# Editing an antibody Fv against a DUF1772 domain-containing protein from Mycobacteriales

Target, the DUF1772 domain-containing protein: MRLSKRDVPLIASAALFVVSQANIVRLLGPAGPRVLEVQTAWSARRYREILEKMDVRETARFRSHYYPDFVHPAIYAVALRAGAERLGELMPIPPATARVLALAPVLSAAGDYVENIVGLHLLDRPEHITDSVVRATSAVSIAKWTLALGSLGYLTAGFGSVLVRSIRR

Starting Fv, numbered sequentially along each chain: VH: EVQLQQSGAELVRAGSSVKMSCKASGYDFDYYGINWVKQRPGQGLEWIGYINPYNGNTKYNEKFKGKTTLTVDKSSSTAYMQLRSLTSEDSAVYFCARNNIFAPASEDWYWGQGTTLTVSS VL: DISMTQGTSSLSARLGDRVTISCRASQDIDEFLNWYQQKPDGTVSLLIYYTGHLASGVPSRFSGSGSGTDYSLTISTLEQEDIATYFCQQLDSYPWTFGGGTKLEIK

Modelled complex:
């Protein structure tokens, strides 16, 4: 691969993502598994069961992780977009695909913000933990993961393809 | 407005049982915890336990396990505490208090007016 | 069980004085502490939650602070309506224990 001015923003944002992710994992501690569980709950009963697994300190850690998680999505969105721009220098990307790669990370981050706002609200107002709210927020979570992982998957395959071609020559 | 209305004062004989009530209004009863607290003169406040009306789950202070039973009636938005095998040491004011069981150190605490229990020999 | 110790069971002060009530936990409670006010008629209400957050409708003359094992409630300018008994409660570990209370009186 050739060096590019776009390598600096990609490497910097990827490094910042790793630091931000590590901080959120550290903050969550034993509450970590509860995050994905609430994001994939399809009933108020399941959502409440997940919250009840946590003791007082775990619940405080779970609540606290939402605040850095308002910054974290911007970081990964920047990293994914930087990756898409760099890949476009190394191989042709169809114009429609390039547009999707530019927008999907932003929409995924928007989903994270919605999820964070709802998540904090449900902790403060447990009467609003209803089947409809839980299903709606879990649908947002699935959509955001699809957009983020889809973007990551395309970029990984693209960079992998470029590397393979580089070696075979 | 959140309100917890407790049942009236009780005078009961030692060895008997008593069941007191805490009627909630002004919020969705099923979704907040109901705590019970004992206050004896000179001993301050003791947390007895709580009940989650949504699923009936309880948490008891071990000191009161076996002495107390916490229940709810969702249809009447009423929590109950039963005390058994009463002794003079059970004479106290008993409070119910609402909280958020998912955020116990939060603003969601609202107290009832208390029920005075007097146990006679 | 975490024991909660309020350093004074009774405190006398003049109107307008700054009053500080202490509460000490037998172990680190990570700021999971509420303060309650019990008026002379027996009415109990939440004053401060999570160490330093004022409950709705509580006058700004009340404040809370602390960390680890040491916590305090401060009334910046004592008023007649502040005559009450003040209790701390830890909410870190079951059972959720209370301090012994501090009765505040006017000189």
């Amino acid at each position: 691969m050739r060096l590019s001015k776009r390598d600096v923003p990609l490497i910097a944002s990827a490094a910042l993502f790793v630091v931000s992710q590590a901080n959120i994992v550290r903050l969550l501690g034993p509450a970590g598994p509860r995050v994905l569980e609430v994001q994939t709950a399809w009933s108020a009963r399941r959502y409440r069961e997940i919250l009840e697994k946590m003791d007082v300190r775990e619940t405080a850690r779970f609540r606290s992780h939402y605040y850095p998680d308002f910054v974290h999505p911007a970081i990964y969105a920047v990293a994914l977009r930087a990756g898409a721009e760099r890949l476009g220098e190394l191989m042709p990307i169809p114009p429609a695909t390039a547009r999707v790669l530019a927008l999907a990370p932003v929409l995924s981050a928007a989903g994270d913000y919605v999820e964070n706002i709802v998540g904090l609200h449900l902790l403060d107002r447990p009467e609003h933990i209803t089947d409809s709210v839980v299903r709606a927020t879990s649908a947002v979570s699935i959509a955001k993961w699809t957009l983020a992982l889809g973007s990551l998957g395309y970029l990984t395959a693209g960079f992998g393809s470029v590397l393979v071609r580089s070696i075979r020559r | 407005e959140v309100q917890l209305q407790q049942s009236g004062a009780e005078l009961v004989r030692a060895g008997s049982s008593v069941k007191m009530s805490c009627k909630a209004s002004g919020y969705d009863f099923d979704y907040y915890g109901i705590n019970w607290v004992k206050q004896r003169p000179g001993q301050g406040l003791e947390w007895i336990g709580y009940i989650n009306p949504y699923n009936g789950n309880t948490k008891y202070n071990e000191k009161f396990k076996g002495k107390t039973t916490l229940t709810v009636d969702k249809s009447s938005s009423t929590a109950y505490m039963q005390l058994r095998s009463l002794t003079s040491e059970d004479s106290a004011v008993y409070f119910c208090a609402r909280n958020n069981i998912f955020a116990p150190a939060s603003e969601d605490w609202y107290w009832g007016q208390g029920t005075t229990l007097t146990v006679s020999s | 069980d975490i024991s909660m110790t309020q350093g004074t069971s009774s405190l006398s002060a003049r109107l307008g004085d700054r009053v500080t009530i202490s509460c000490r936990a037998s172990q680190d409670i990570d700021e999971f502490l509420n303060w309650y006010q019990q008026k002379p008629d027996g009415t109990v209400s939440l004053l401060i939650y999570y160490t330093g957050h004022l409950a709705s409708g509580v006058p700004s003359r009340f404040s809370g602070s602390g960390s680890g094992t040491d916590y305090s409630l401060t009334i910046s300018t004592l008023e007649q309506e502040d005559i009450a008994t003040y209790f701390c409660q830890q909410l870190d570990s079951y059972p959720w224990t209370f301090g012994g209370g501090t009765k505040l009186e006017i000189k």

All structures and binding effects here are computed predictions, not laboratory measurements.

## Round 1: heavy-chain Tyr54→Phe

Heavy-chain Tyr54→Phe is predicted to weaken binding relative to the parent, meaning the best design so far. This CDR-H2 tyrosine rests against target Arg48, whereas the variant cannot be placed reliably on the target. Only the hydroxyl is removed, so it seems to matter, although the contacts do not show why. Tyr54 stays.

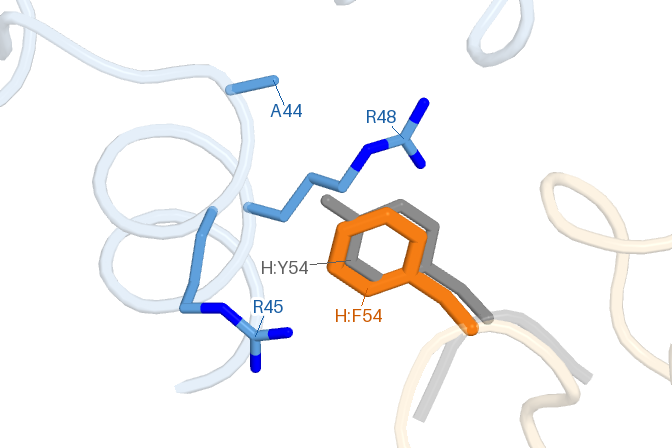
Heavy-chain Tyr54→Phe, with the old side chain gray, the new one orange, and target Ala44, Arg45 and Arg48 blue. Dashes in these pictures mark polar contacts in a single prediction; the text counts only contacts that most of the models share.

## Round 2: heavy-chain Tyr32→Glu

Heavy-chain Tyr32→Glu is predicted to be very harmful and is dropped. In CDR-H1, the tyrosine lies against target Pro126 and Glu127 and hydrogen-bonds to the latter. Glutamate leaves the binding mode uncertain, plausibly because it removes the ring and brings a negative charge up to Glu127.

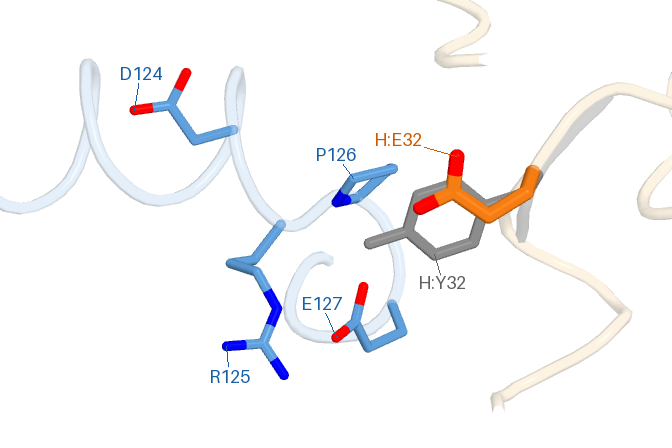
Heavy-chain Tyr32→Glu, overlaid on the parent's pose beside target Asp124, Arg125, Pro126 and Glu127.

## Round 3: heavy-chain Asn55→Asp

Predicted binding weakens sharply with heavy-chain Asn55→Asp, so the parent stands. The CDR-H2 asparagine hydrogen-bonds to target Glu52, while the variant yields no dependable complex. Aspartate has a similar shape, but it lacks the amide's hydrogen-bond donor and probably repels the glutamate.

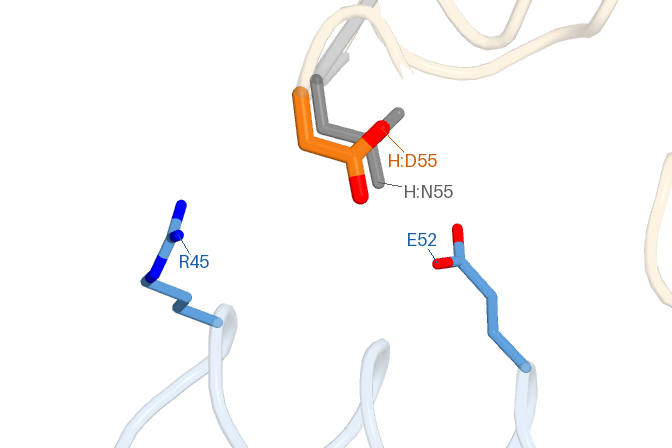
Heavy-chain Asn55→Asp near target Arg45 and Glu52.

## Round 4: heavy-chain Tyr54→Asp

Heavy-chain Tyr54→Asp is predicted to weaken binding greatly and is discarded. An acid might seem a natural partner for target Arg48, but without the ring that lay against it, no clear arrangement emerges. Together with round 1, this suggests that both ring and hydroxyl count.

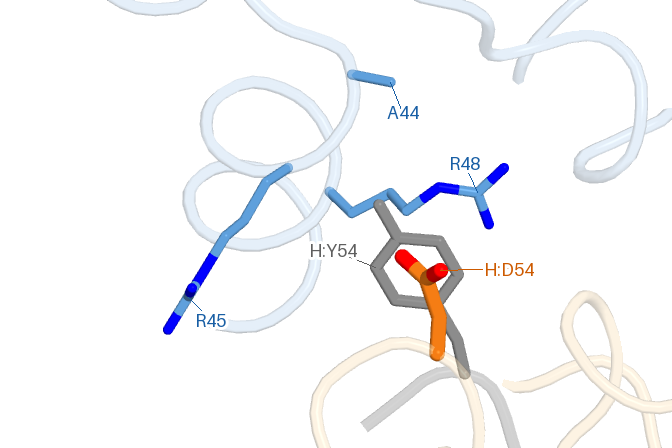
Heavy-chain Tyr54→Asp with target Ala44, Arg45 and Arg48.

## Round 5: heavy-chain Tyr31→Trp

The prediction for heavy-chain Tyr31→Trp is strongly harmful, and tyrosine remains. This CDR-H1 residue spans two stretches of the target, touching Arg48 as well as Pro126 and Glu127. With tryptophan the docking is unresolved, perhaps because the larger ring does not fit between them.

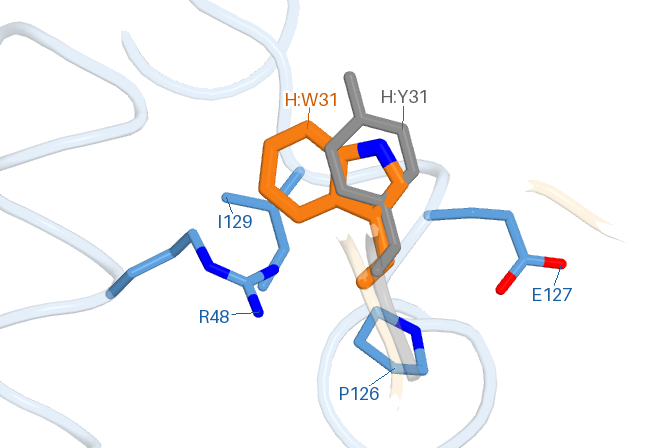
Heavy-chain Tyr31→Trp among target Arg48, Pro126, Glu127 and Ile129.

## Round 6: heavy-chain Asn57→Met

Heavy-chain Asn57→Met is predicted to be very harmful and is not kept. The CDR-H2 asparagine only grazes target Glu52, and the methionine variant has no trustworthy placement. A polar group may suit this acidic neighbour better, but so slight a contact does not explain the size of the loss.

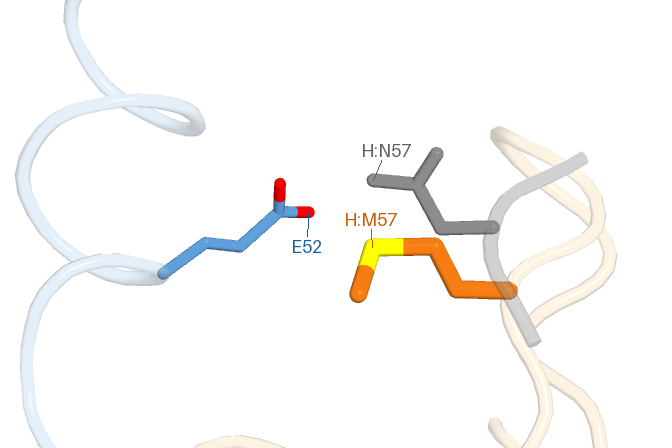
Heavy-chain Asn57→Met beside target Glu52.

## Round 7: heavy-chain Asn55→Phe

Heavy-chain Asn55→Phe is predicted to strengthen binding, and the variant becomes the parent. In place of asparagine's hydrogen bond to Glu52, the ring lies along a target helix, against Arg45, Arg48, Glu49 and Glu52. These charged residues have hydrocarbon stems, which likely offer a good surface for an aromatic ring.

Neighbours may contribute too. Heavy-chain Tyr54 gains contact with target Arg45, and heavy-chain Asn57 now hydrogen-bonds to target Glu52, possibly making up for the lost bond.

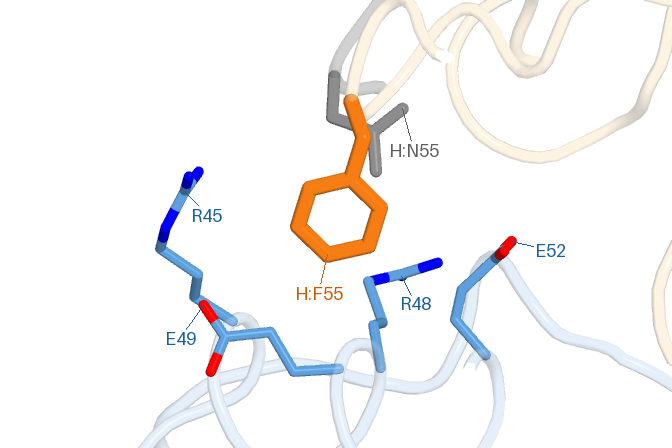
Heavy-chain Asn55→Phe with target Arg45, Arg48, Glu49 and Glu52.

## Round 8: heavy-chain Asn100→His

Heavy-chain Asn100→His is predicted to weaken binding severely, so asparagine stays. From CDR-H3, it hydrogen-bonds to the backbone of target Leu123 and touches Pro126. Histidine gives no reliable complex. A bond to backbone demands precise geometry, which the bulkier ring may be unable to match.

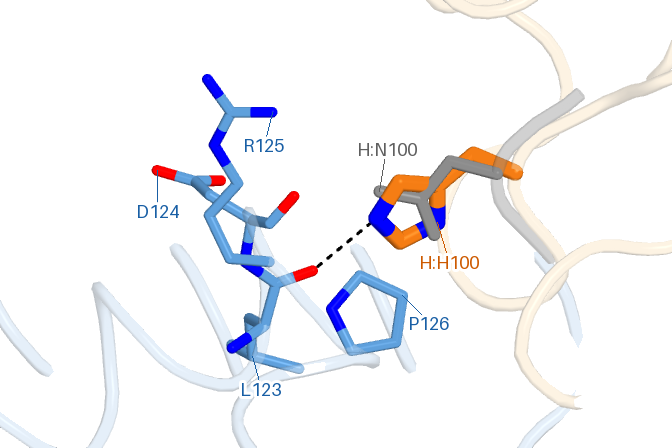
Heavy-chain Asn100→His near target Leu123, Asp124, Arg125 and Pro126.

## Round 9: light-chain Ile29→Leu

Light-chain Ile29→Leu is predicted to be harmless but brings no gain, leaving the parent unchanged. The CDR-L1 isoleucine merely brushes target Arg57, and leucine makes no consistent target contact, so little seems to be at stake in this swap.

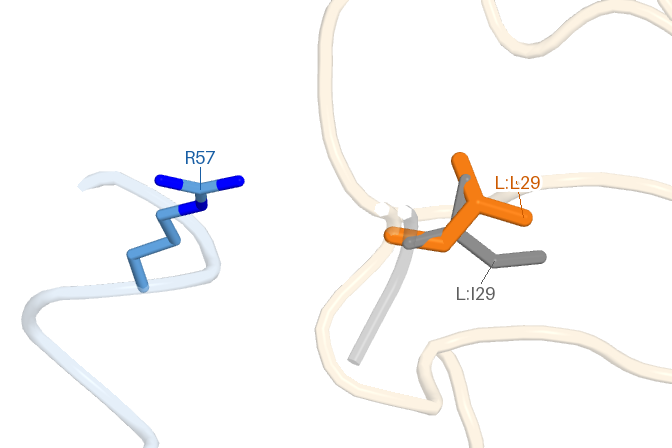
Light-chain Ile29→Leu beside target Arg57.

## Round 10: heavy-chain Phe55→Tyr

With heavy-chain Phe55→Tyr, predicted binding is far weaker, and phenylalanine is retained. Its seat on target Arg45, Arg48, Glu49 and Glu52 gives way to an uncertain binding mode. The added hydroxyl may crowd the helix or be buried without a partner, so being aromatic is apparently not enough here.

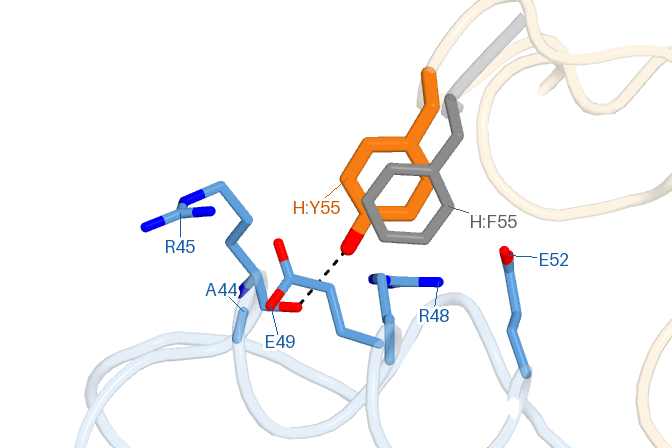
Heavy-chain Phe55→Tyr with target Ala44, Arg45, Arg48, Glu49 and Glu52.

## Round 11: heavy-chain Ala103→Ile

Heavy-chain Ala103→Ile is predicted to be helpful and is carried forward. The CDR-H3 alanine has no persistent contact, while isoleucine reaches target Leu123, a hydrophobic pairing that probably underlies the gain. Contacts seen in the starting design also return: heavy-chain Phe102 with target Arg48, and light-chain Phe32 with target Arg57.

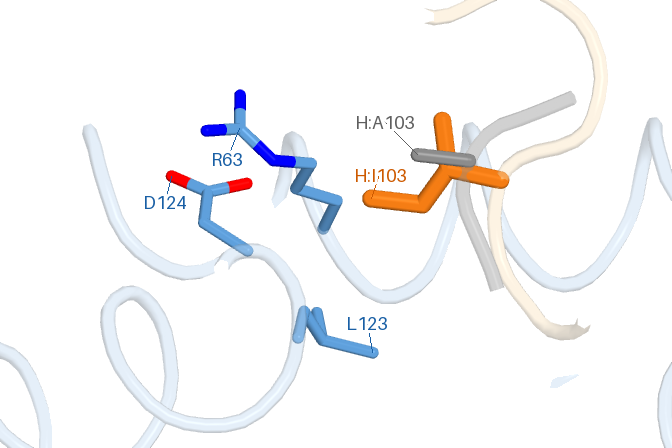
Heavy-chain Ala103→Ile near target Arg63, Leu123 and Asp124.

## Round 12: heavy-chain Pro104→Leu

Heavy-chain Pro104→Leu is predicted to be very harmful and is dropped. Both residues sit against target Val56, so the contacts do not explain the result. Proline restricts the backbone and may be holding CDR-H3 in a useful shape.

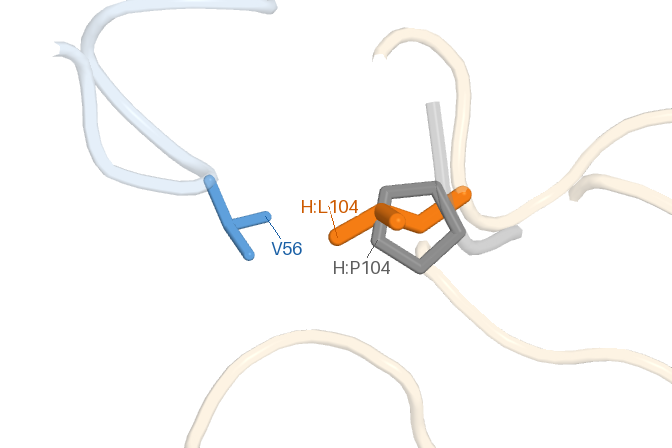
Heavy-chain Pro104→Leu beside target Val56.

## Round 13: heavy-chain Ile101→Pro

Predicted binding strengthens with heavy-chain Ile101→Pro, which joins the parent. Isoleucine makes only glancing contact with target Glu52, whereas proline nestles against target Pro126. The benefit could come from this compact nonpolar contact, from a stiffer CDR-H3, or from both.

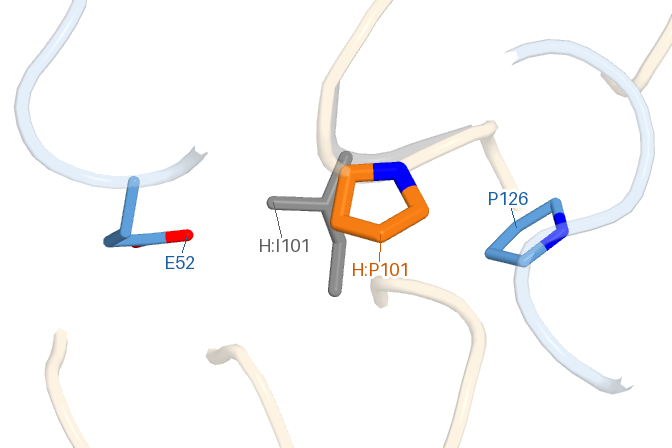
Heavy-chain Ile101→Pro with target Glu52 and Pro126.

## Round 14: light-chain Asp30→Trp

Light-chain Asp30→Trp is predicted to be roughly neutral and is not adopted. In the parent, this CDR-L1 aspartate lies against target Arg57 and forms a salt bridge with it. Tryptophan keeps the contact but loses the bridge, and the backbone hydrogen bond from light-chain Asp28 to that arginine also goes. The broad ring may roughly repay those losses.

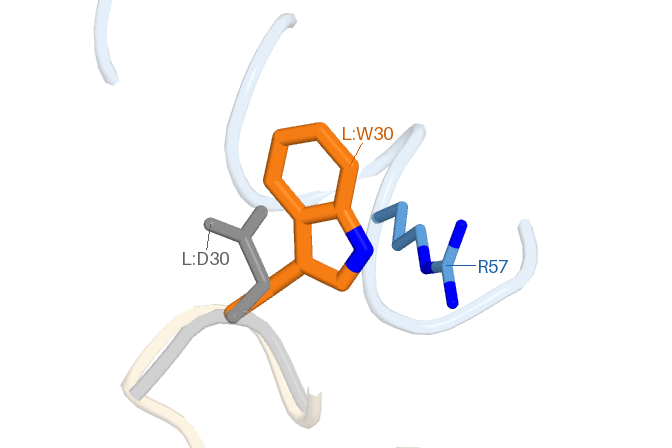
Light-chain Asp30→Trp beside target Arg57.

## Round 15: heavy-chain Phe102→Arg

Heavy-chain Phe102→Arg is predicted to weaken binding, so the parent stands. The CDR-H3 phenylalanine sits among target Arg48, Leu51, Pro126 and Ile129. Arginine instead touches target Leu51 and Glu52, hydrogen-bonds to the backbone of Leu51 and Met54, and forms a salt bridge with Glu52. These polar bonds apparently cannot replace a ring filling a largely hydrophobic site.

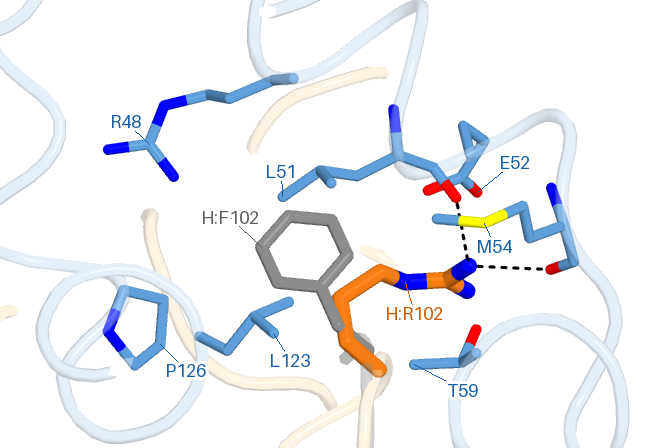
Heavy-chain Phe102→Arg among target residues including Arg48, Leu51, Glu52, Met54 and Pro126.

## Round 16: heavy-chain Phe102→Leu

Heavy-chain Phe102→Leu is predicted to be harmful and is set aside. Leucine keeps target Leu51 and picks up Leu123, but loses Arg48, Pro126 and Ile129. Taken with the arginine result, this suggests that the site favors phenylalanine's size and flat shape as well as its hydrophobicity.

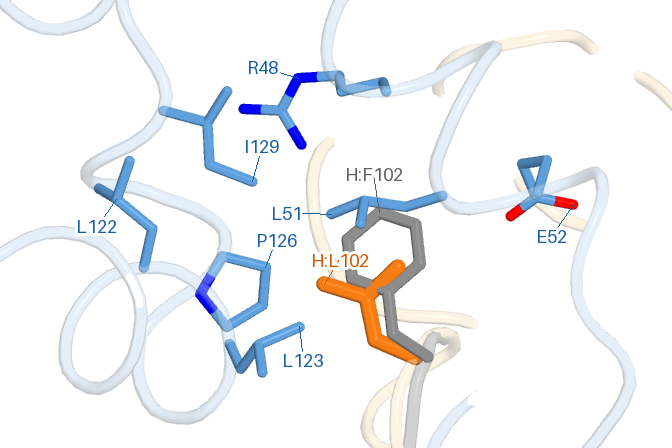
Heavy-chain Phe102→Leu among target residues including Arg48, Leu51, Leu123, Pro126 and Ile129.

## Round 17: light-chain Asp28→Trp

Light-chain Asp28→Trp leaves predicted binding about the same, and aspartate stays. Its backbone hydrogen bond from CDR-L1 to target Arg57 is replaced by a marginal touch, suggesting that this bond contributes little.

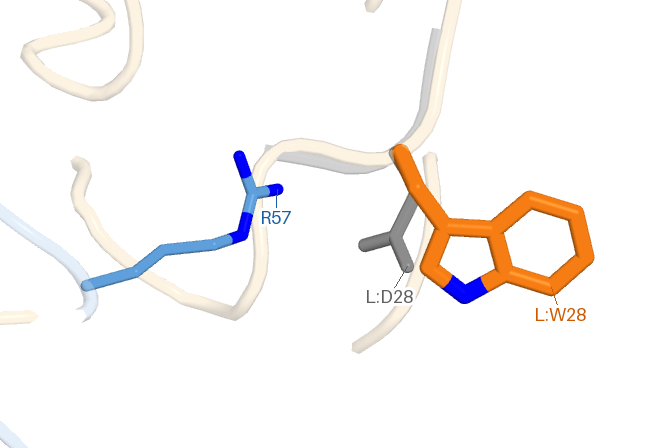
Light-chain Asp28→Trp beside target Arg57.

## The final design: heavy-chain Asn55→Phe/Ile101→Pro/Ala103→Ile

The best design carries these three edits. It is predicted to bind far better than the start, and its interface is modelled with confidence.

Final Fv: VH: EVQLQQSGAELVRAGSSVKMSCKASGYDFDYYGINWVKQRPGQGLEWIGYINPYFGNTKYNEKFKGKTTLTVDKSSSTAYMQLRSLTSEDSAVYFCARNNPFIPASEDWYWGQGTTLTVSS VL: DISMTQGTSSLSARLGDRVTISCRASQDIDEFLNWYQQKPDGTVSLLIYYTGHLASGVPSRFSGSGSGTDYSLTISTLEQEDIATYFCQQLDSYPWTFGGGTKLEIK

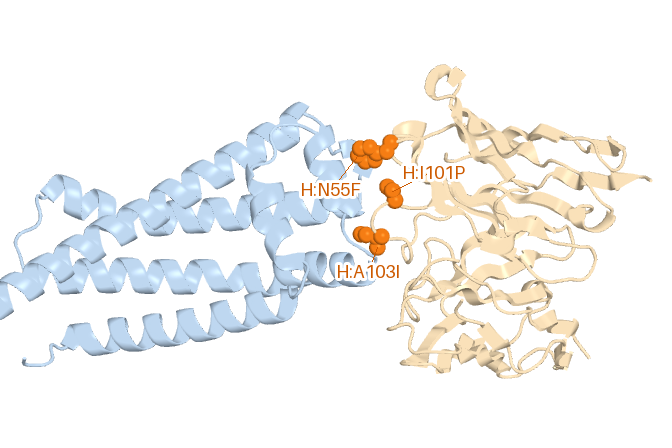
The whole final complex, with the target pale blue, the binder pale orange and the side chains that differ from the start as orange spheres.

## What this target wants from a binder

Along the target helix from Arg45 to Glu52, the predictions favor specific aromatic rings: heavy-chain Tyr54 and Phe55, with the amides of heavy-chain Asn52 and Asn57 hydrogen-bonding to target Glu52. Around target Pro126 and Glu127, they favor heavy-chain Tyr31 and Tyr32.

In heavy-chain CDR-H3, they favor a small amide at 100 for the target backbone, prolines at 101 and 104, phenylalanine at 102, and a hydrophobic side chain at 103 long enough to reach target Leu123.

Light-chain Asp30 and Asp92 form salt bridges with target Arg57, while light-chain Phe32 covers target Val56, Arg57 and Ala60. Light-chain positions 28 to 30 each tolerate the edit tried, without gain, and positions 32 and 92 are untested.

On the heavy chain, the predictions argue against acids at 32, 54 and 55, the bulkier replacements tried at 31, 57 and 100, and giving up Phe102 or Pro104. Even exchanging tyrosine and phenylalanine is disfavored: position 54 does better with the hydroxyl, and position 55 without it.